Nanobody design against an Actinomadura cyclic nucleotide-binding protein

The target was a cyclic nucleotide-binding domain-containing protein from Actinomadura.

Target sequence: MAEPHRAALAATADAVAAPAGHRFFEEGDPAQRFWLLRSGKVALDLQVPGRGAVVVETLPASSMLGWSWLFPPHRWRFGAVAAAPVTAFRFDGRRVRELCAADLRLGYDLLLRFGAVMLDRLMATRVRMLDLYAHPEELR

Starting nanobody, numbered sequentially rather than by an antibody scheme: EVQLVESGGGLVQAGGSLRLSCVASGIDVSKRILAWYRQPPGNERDWVATILANAGYVADSVKGRFTVSRDNAKNTLYLQMNSLEPEDTATYYCWDGKSDIWGQGTLVTVSS

Predicted starting complex, target first:
């Protein structure tokens, strides 16, 4: 990514810390921010009636937390909670969308980076599904 | 309204085990994100463990030795501590993430 683009993105961000148990967002909330995790772990969860917040995935350090801010209707599809103490960079997603609209080169570069991460996550999910079929006893 | 009361601390020799309890009132333990922290003498509070509905997490420093669990019928959070080391000496607190309420703590002393 070009240096002016990195500087523009950095201007939309600040460093944050959260204790374990901190709720970053609930499913259905307006998606106005995203985070780049530096340390810790974040659990993605869904509220299941009678069971509470059920974890569906755990994101490690270096993960991007939050994709729904980029795409309409800009509402979170999962909740997110700190499973351990977390440090992260928090980005203003509205400012980033505005920057992308004003500079289509930045928007293109950013979408390529997000697309690559999304593809890697899709491939990892497929591998995990294949591993579960190979070891069905682990599903018990 | 939310209250958390820790118990089960005490003096134990290295290599020993303790189970800490945190009895909750004003919340339903089965539906909360709860955590254990500890504060060694003269130091800041350190995260130890977190429990969610279907997952438990522990700090790397205690992995394989500590286990977090709960008993929903007793509305109680547990920390099972095995293979205790002198470095585990601390006051242990439970914490409810939603209300930001802490218990008063229970002292664990591990002698060599």

All structures, and every gain or loss in binding described here, were computed predictions that no experiment confirmed.

Round 1 made the mutation A55S in the binder's CDR2, where the alanine rested against target V55. The variant underperformed the starting design in silico. It could not be placed reliably on the target, so there were no new contacts to interpret. Possibly a hydroxyl group was a poor partner for the nonpolar valine.

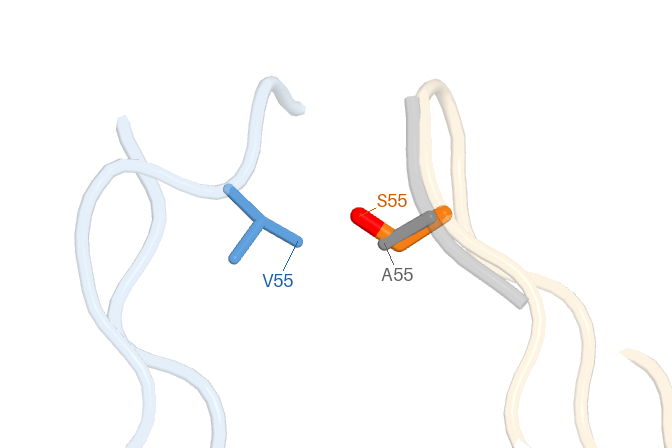
A55S beside target V55, with the old side chain in gray, the new one in orange and the target in blue. The close-ups each come from a single predicted structure, whose polar contacts are dashed; some don't hold up in repeat predictions, and the text doesn't count them.

Round 2 tried T50L in CDR2, replacing a threonine that hydrogen-bonded to the backbone of target A83. In silico, this design outperformed the starting one. Leucine gave up the hydrogen bond and packed against target G21 and A83, while binder W95 lost contact with target A20. Glycine and alanine offer a shallow, largely nonpolar surface, and covering it was probably worth more than the polar bond. The T50L design became the baseline, the best design so far and the parent of the next variant.

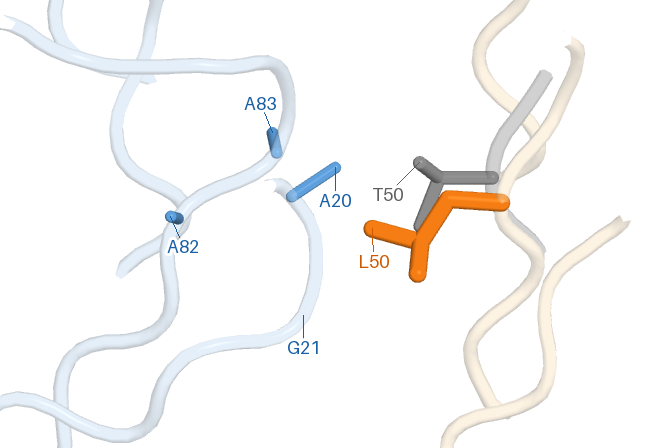
T50L shown with target A20, G21, A82 and A83.

Round 3 combined L52A and N54S in CDR2. Binder L52 lay against target V55, while binder N54 touched target V54 and V55 and hydrogen-bonded to the V55 backbone. The pair underperformed the baseline in silico. The alanine only grazed target V55 and V81, the serine made no lasting contact, and binder L50 shifted from target G21 and A83 to A20. Shortening both side chains likely loosened the loop's hold on the target strand, though neither mutation could be blamed separately.

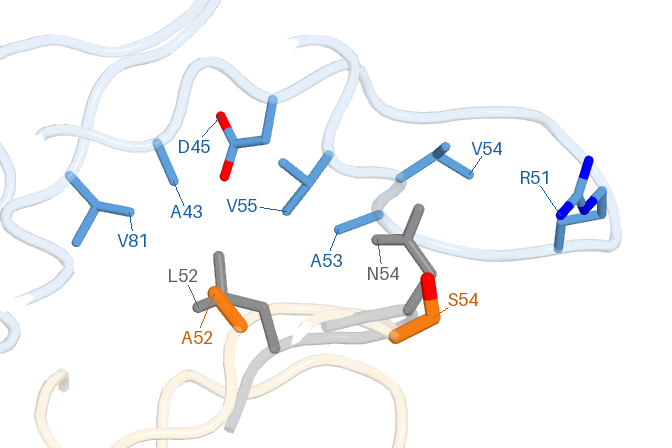
L52A and N54S among target residues including V54, V55 and V81.

Round 4 introduced Y57R in CDR2. The tyrosine formed a hydrogen bond with target T58 and leaned on target A83. This variant underperformed by a wide margin in silico, and no dependable model of its complex emerged. Arginine can donate hydrogen bonds, but its flexible, charged chain was presumably a poor substitute for a flat ring, particularly with the positive target K41 nearby.

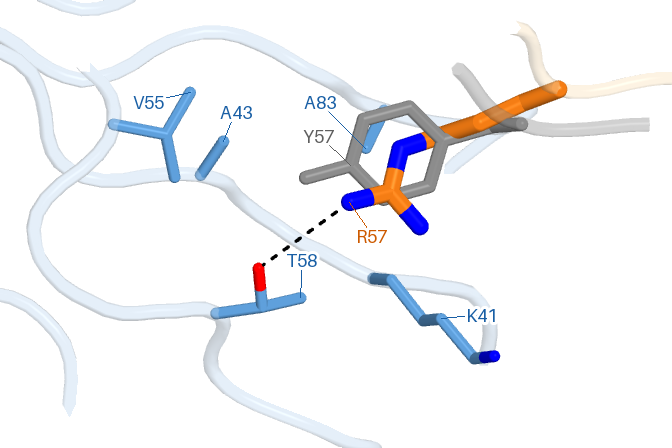
Y57R with target K41, T58 and A83 among the surrounding residues.

Round 5 made L52I, exchanging the leucine that touched target V55 for its isomer. The variant outperformed the baseline in silico. Isoleucine kept target V55 and also reached V81 and A83. Elsewhere, binder L50 added target A20, and binder N54 stopped packing against target V55 but kept its hydrogen bond. Branching closer to the backbone apparently spread the same nonpolar volume over more of this hydrophobic patch. The baseline now carried T50L and L52I.

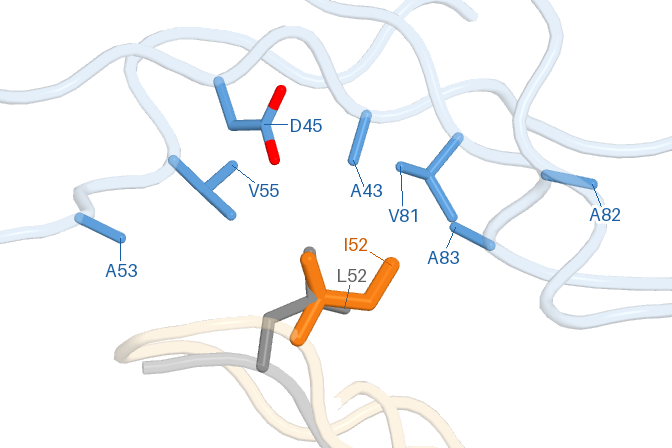
L52I and nearby target residues, including V55, V81 and A83.

Round 6 paired A53I with Y57F, both in CDR2. Binder A53 touched target A53 and V54, and binder Y57 packed against target T58 and A83 while hydrogen-bonding to T58. In silico, the double mutant underperformed heavily. The isoleucine touched only target A53. Phenylalanine lay against target K41, T58 and A83 but had no hydroxyl for the hydrogen bond. Binder L50 also lost target A20, and binder I52 lost target A83. The missing bond was a plausible cause, but so was the added bulk at binder position 53.

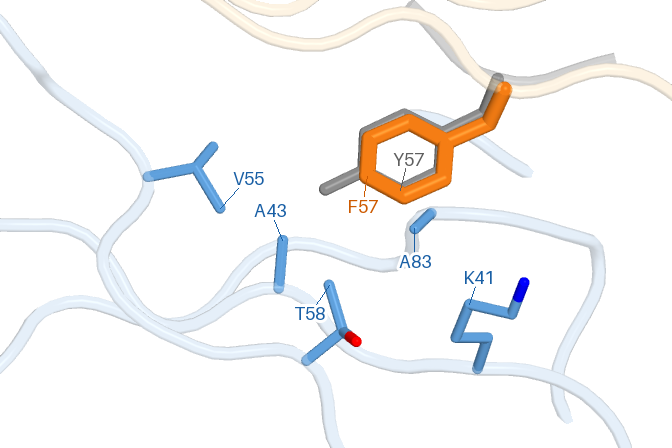
Y57F near target K41, T58 and A83.

Round 7 tested N54L. The asparagine touched target V54 and hydrogen-bonded to the backbone of target V55. Leucine underperformed it in silico. The new side chain kept neither interaction and met target R140 instead. Leucine is close to asparagine in size but cannot hydrogen-bond through its side chain, which suggested that this position needed a polar partner for the strand's backbone, despite the valines around it.

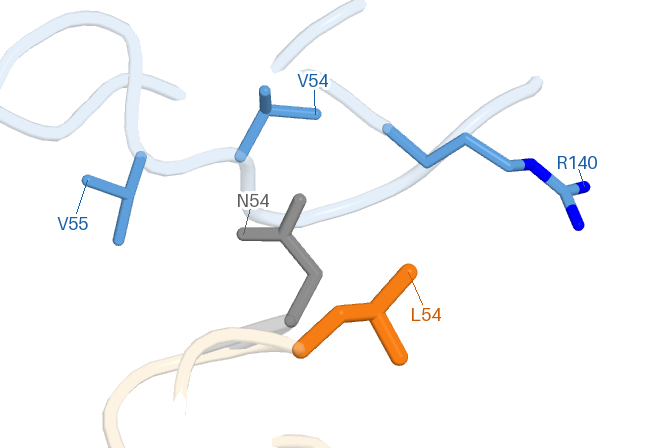
N54L shown with target V54, V55 and R140.

Round 8 made A55D, again at the binder alanine that sat against target V55. The result underperformed the baseline in silico. Aspartate still touched that valine, but binder N54 lost its contact with target V54 and its hydrogen bond to V55, and binder Y57 no longer packed against target T58. A larger, charged group beside a hydrophobic residue seemed to unsettle the neighbouring part of the loop. Together with the serine result, this pointed to a preference for a small, nonpolar residue here.

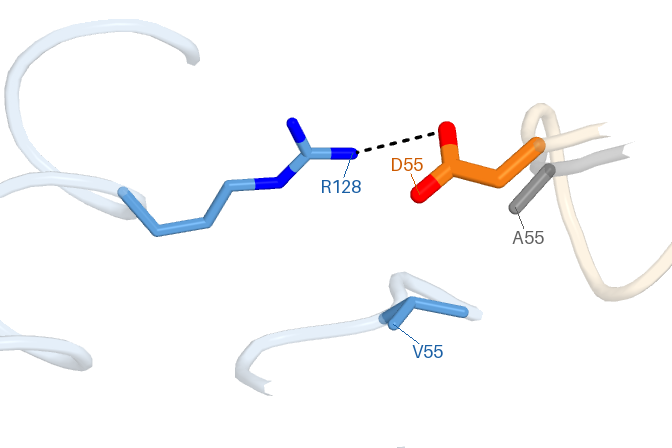
A55D together with target V55 and R128.

Round 9 tried L50N, where the leucine covered target A20, G21 and A83. The variant strongly underperformed in silico. Asparagine merely brushed those residues and target A82. Binder I52 gained target A43, binder N54 lost target V54, and the binder's framework K63 was no longer close to the like-charged target K41. Any relief of that repulsion was not enough, probably because a polar amide could not replace leucine's hydrophobic packing.

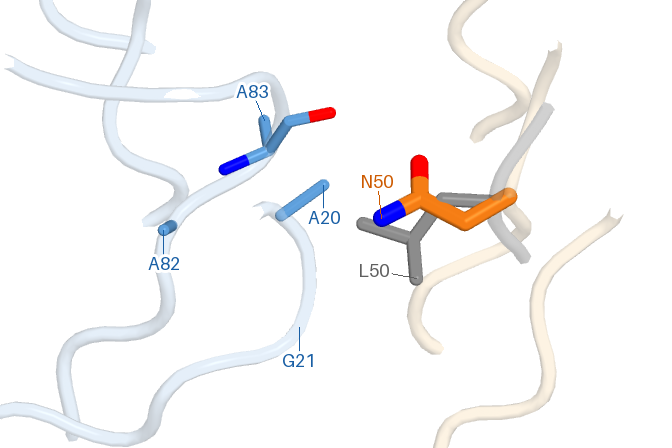
L50N alongside target A20, G21, A82 and A83.

Round 10 combined L50N with I52V. In the baseline, binder L50 touched target A20, G21 and A83, and binder I52 touched target V55, V81 and A83. This design also underperformed by a large margin in silico. Here the asparagine hydrogen-bonded to the backbone of target A82 and A83, and the valine packed against target A43, V55 and V81. Binder I33 and W95 picked up target G21 and P19 respectively, while binder N54 lost target V54. A polar group must shed water to bond at an interface, which may be why the new hydrogen bonds brought no rescue. Since L50N had fared poorly alone, little could be concluded about the valine.

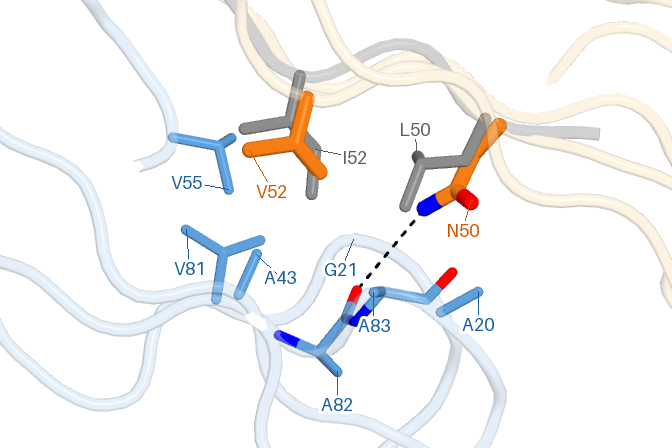
L50N and I52V with target residues including V55, V81, A82 and A83.

Round 11 made L50Y, putting an aromatic ring in place of the leucine that lay over target A20, G21 and A83. In silico, tyrosine greatly underperformed leucine. The variant's position on the target was uncertain, so contacts could not explain the result. One reading was that a surface made of backbone and very short side chains had little freedom to make room for a large, rigid ring.

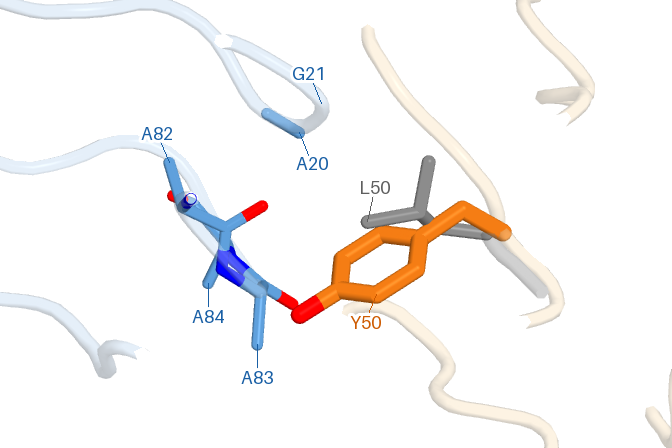
L50Y laid onto the earlier design's pose, with target A20, G21, A82, A83 and A84.

Round 12 tested Y57G, removing the side chain that hydrogen-bonded to target T58 and rested on T58 and A83. The mutant underperformed severely in silico. No trustworthy bound arrangement was found for it. Glycine supplies neither ring nor hydroxyl and makes the backbone more flexible, and any of these changes could have contributed.

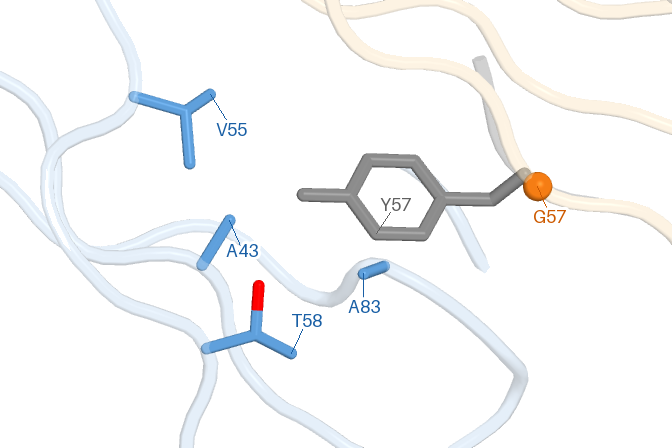
Y57G shown with target A43, V55, T58 and A83.

Round 13 introduced Y57W at the same tyrosine, with its hydrogen bond to target T58 and its packing against T58 and A83. Tryptophan, too, underperformed the baseline by far in silico. Its ring touched target A43, V55 and A83 and left T58 altogether. Binder L50 lost target A20, binder I52 lost target A83, and binder N54 lost target V54. Being aromatic was evidently not sufficient, and the site seemed to favor tyrosine's particular ring size and hydroxyl placement.

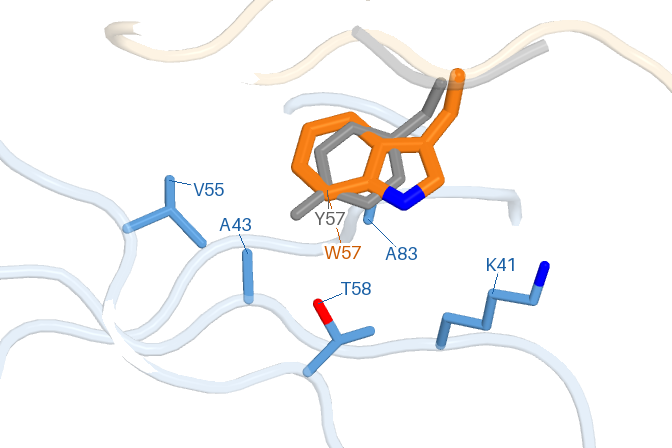
Y57W amid target K41, A43, V55, T58 and A83.

Round 14 paired I33L in CDR1 with L50F in CDR2. Binder I33 touched target V81, and binder L50 touched target A20, G21 and A83. Together the mutations underperformed sharply in silico. The complex could not be modelled with confidence. Crowding by a ring at binder position 50 would agree with the L50Y result, but the effect of I33L could not be separated from it.

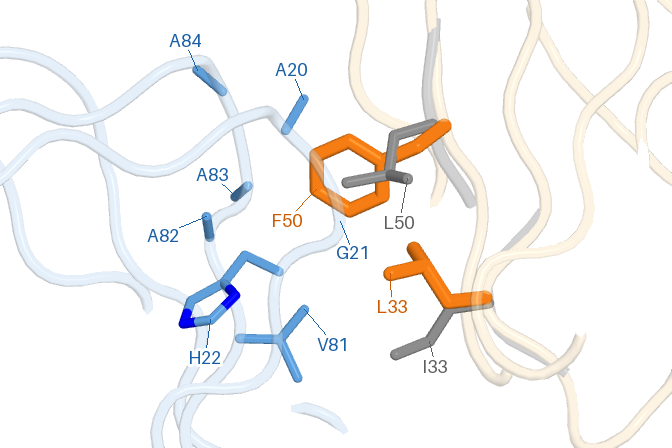
I33L and L50F laid onto the earlier design's pose, near target A20, G21, V81 and A83.

Round 15 combined I52W in CDR2 with G97A in CDR3. Binder I52 packed against target V55, V81 and A83, whereas binder G97 had no consistent contact with the target. The pair outperformed the baseline in silico. Tryptophan spread across target D45, A53, V55 and V81 and hydrogen-bonded to D45, while the new alanine only skimmed target G21. Binder N54 moved its packing from target V54 to V55, and binder L50 lost target G21. An indole offers a broad nonpolar face and an NH donor, a good match for valines bordered by an aspartate. The contacts made tryptophan the likelier contributor, but neither mutation was tested alone. Both joined T50L in the new baseline.

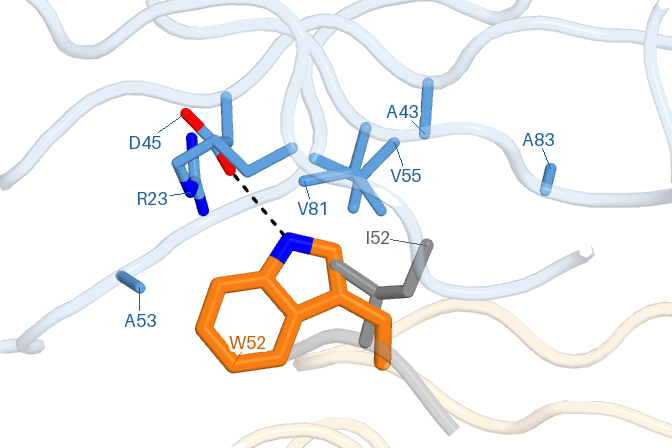
I52W with target residues including D45, A53, V55 and V81.

Round 16 made L50F alone on this baseline, in which the leucine touched target A20 and A83. It underperformed by a wide margin in silico and yielded no reliable placement on the target. Phenylalanine was therefore enough to cause a large predicted loss without I33L. Because it is hydrophobic like leucine, size or shape was the more probable problem.

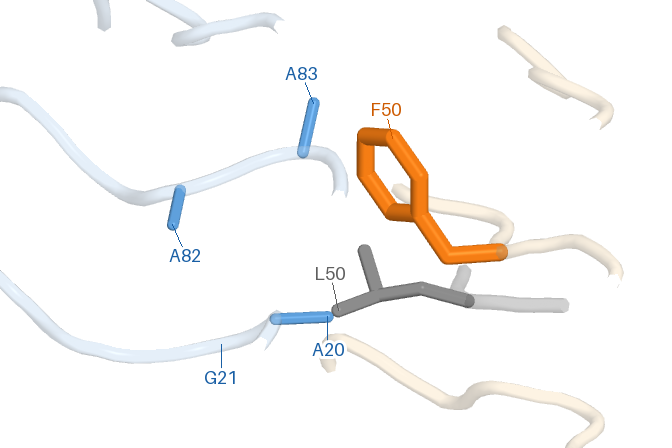
L50F beside target A20, G21, A82 and A83.

Round 17 tried W52M with N54M. Binder W52 covered target D45, A53, V55 and V81 and hydrogen-bonded to D45, and binder N54 touched target V55 and bonded to its backbone. In silico, the two methionines underperformed heavily. Binder M52 still packed against target A43, D45, V55 and V81, but binder M54 turned to target R51, and neither formed a hydrogen bond. Binder L50, A53 and Y57 also lost their packing against target A20, V54 and T58 respectively. Flexible nonpolar chains probably could not position the loop as the directional bonds had, though each mutation's share was unknown.

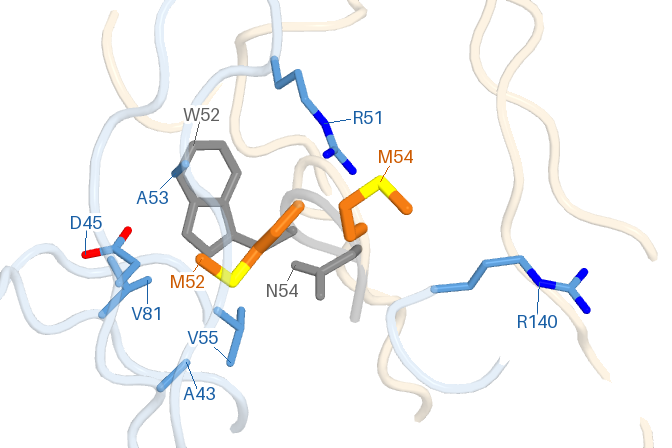
W52M and N54M among target residues including D45, R51, V55 and V81.

Round 18 paired A53W with N54L. Binder A53 sat against target A53 and V54, and binder N54 held target V55 through packing and a bond to its backbone. The variant greatly underperformed the baseline in silico, and its complex was too uncertain to show new contacts. Leucine had already been unfavorable alone on an earlier baseline, and a bulky tryptophan beside the target strand may have added to the cost.

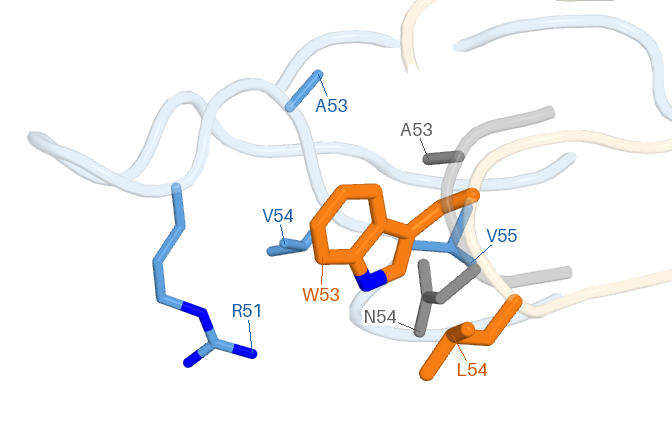
A53W and N54L shown with target R51, A53, V54 and V55.

The best design overall came from round 15 and differed from the start by T50L, L52W and G97A. It far outperformed the starting nanobody in silico, and its interface was predicted with moderate confidence.

Final sequence: EVQLVESGGGLVQAGGSLRLSCVASGIDVSKRILAWYRQPPGNERDWVALIWANAGYVADSVKGRFTVSRDNAKNTLYLQMNSLEPEDTATYYCWDAKSDIWGQGTLVTVSS

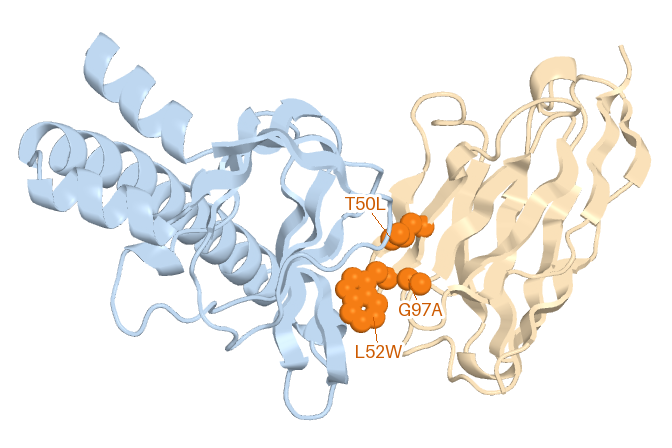
The whole final complex, with the target in pale blue, the binder in pale orange and the side chains that differ from the start as orange spheres.

The predictions favored a binder that used CDR2 to cover the target's valine- and alanine-rich surface, with hydrogen bonds at selected points. At binder position 50 they favored leucine, a medium-sized aliphatic side chain, against target A20 and A83. At position 52 they favored broad hydrophobic coverage of target V55 and V81, best supplied by a tryptophan that also bonded to target D45, although it was only tried together with G97A. Binder N54 provided an amide for the backbone of target V55, and binder Y57 provided a ring and a hydroxyl for target A83 and T58. Alanine was preferred at binder position 55 and, on weaker evidence from paired mutations, at 53. Outside CDR2, binder I33 touched target V81, and framework W47, which was never varied, lay against target A20, A84 and P85.

On the binder, the predictions argued against polar or aromatic residues at position 50, against serine or aspartate at 55, and against every replacement tried for N54 or Y57. Hydrophobic packing was favored where the side chain fitted the surface and the hydrogen bonds to target V55 and T58 stayed in place.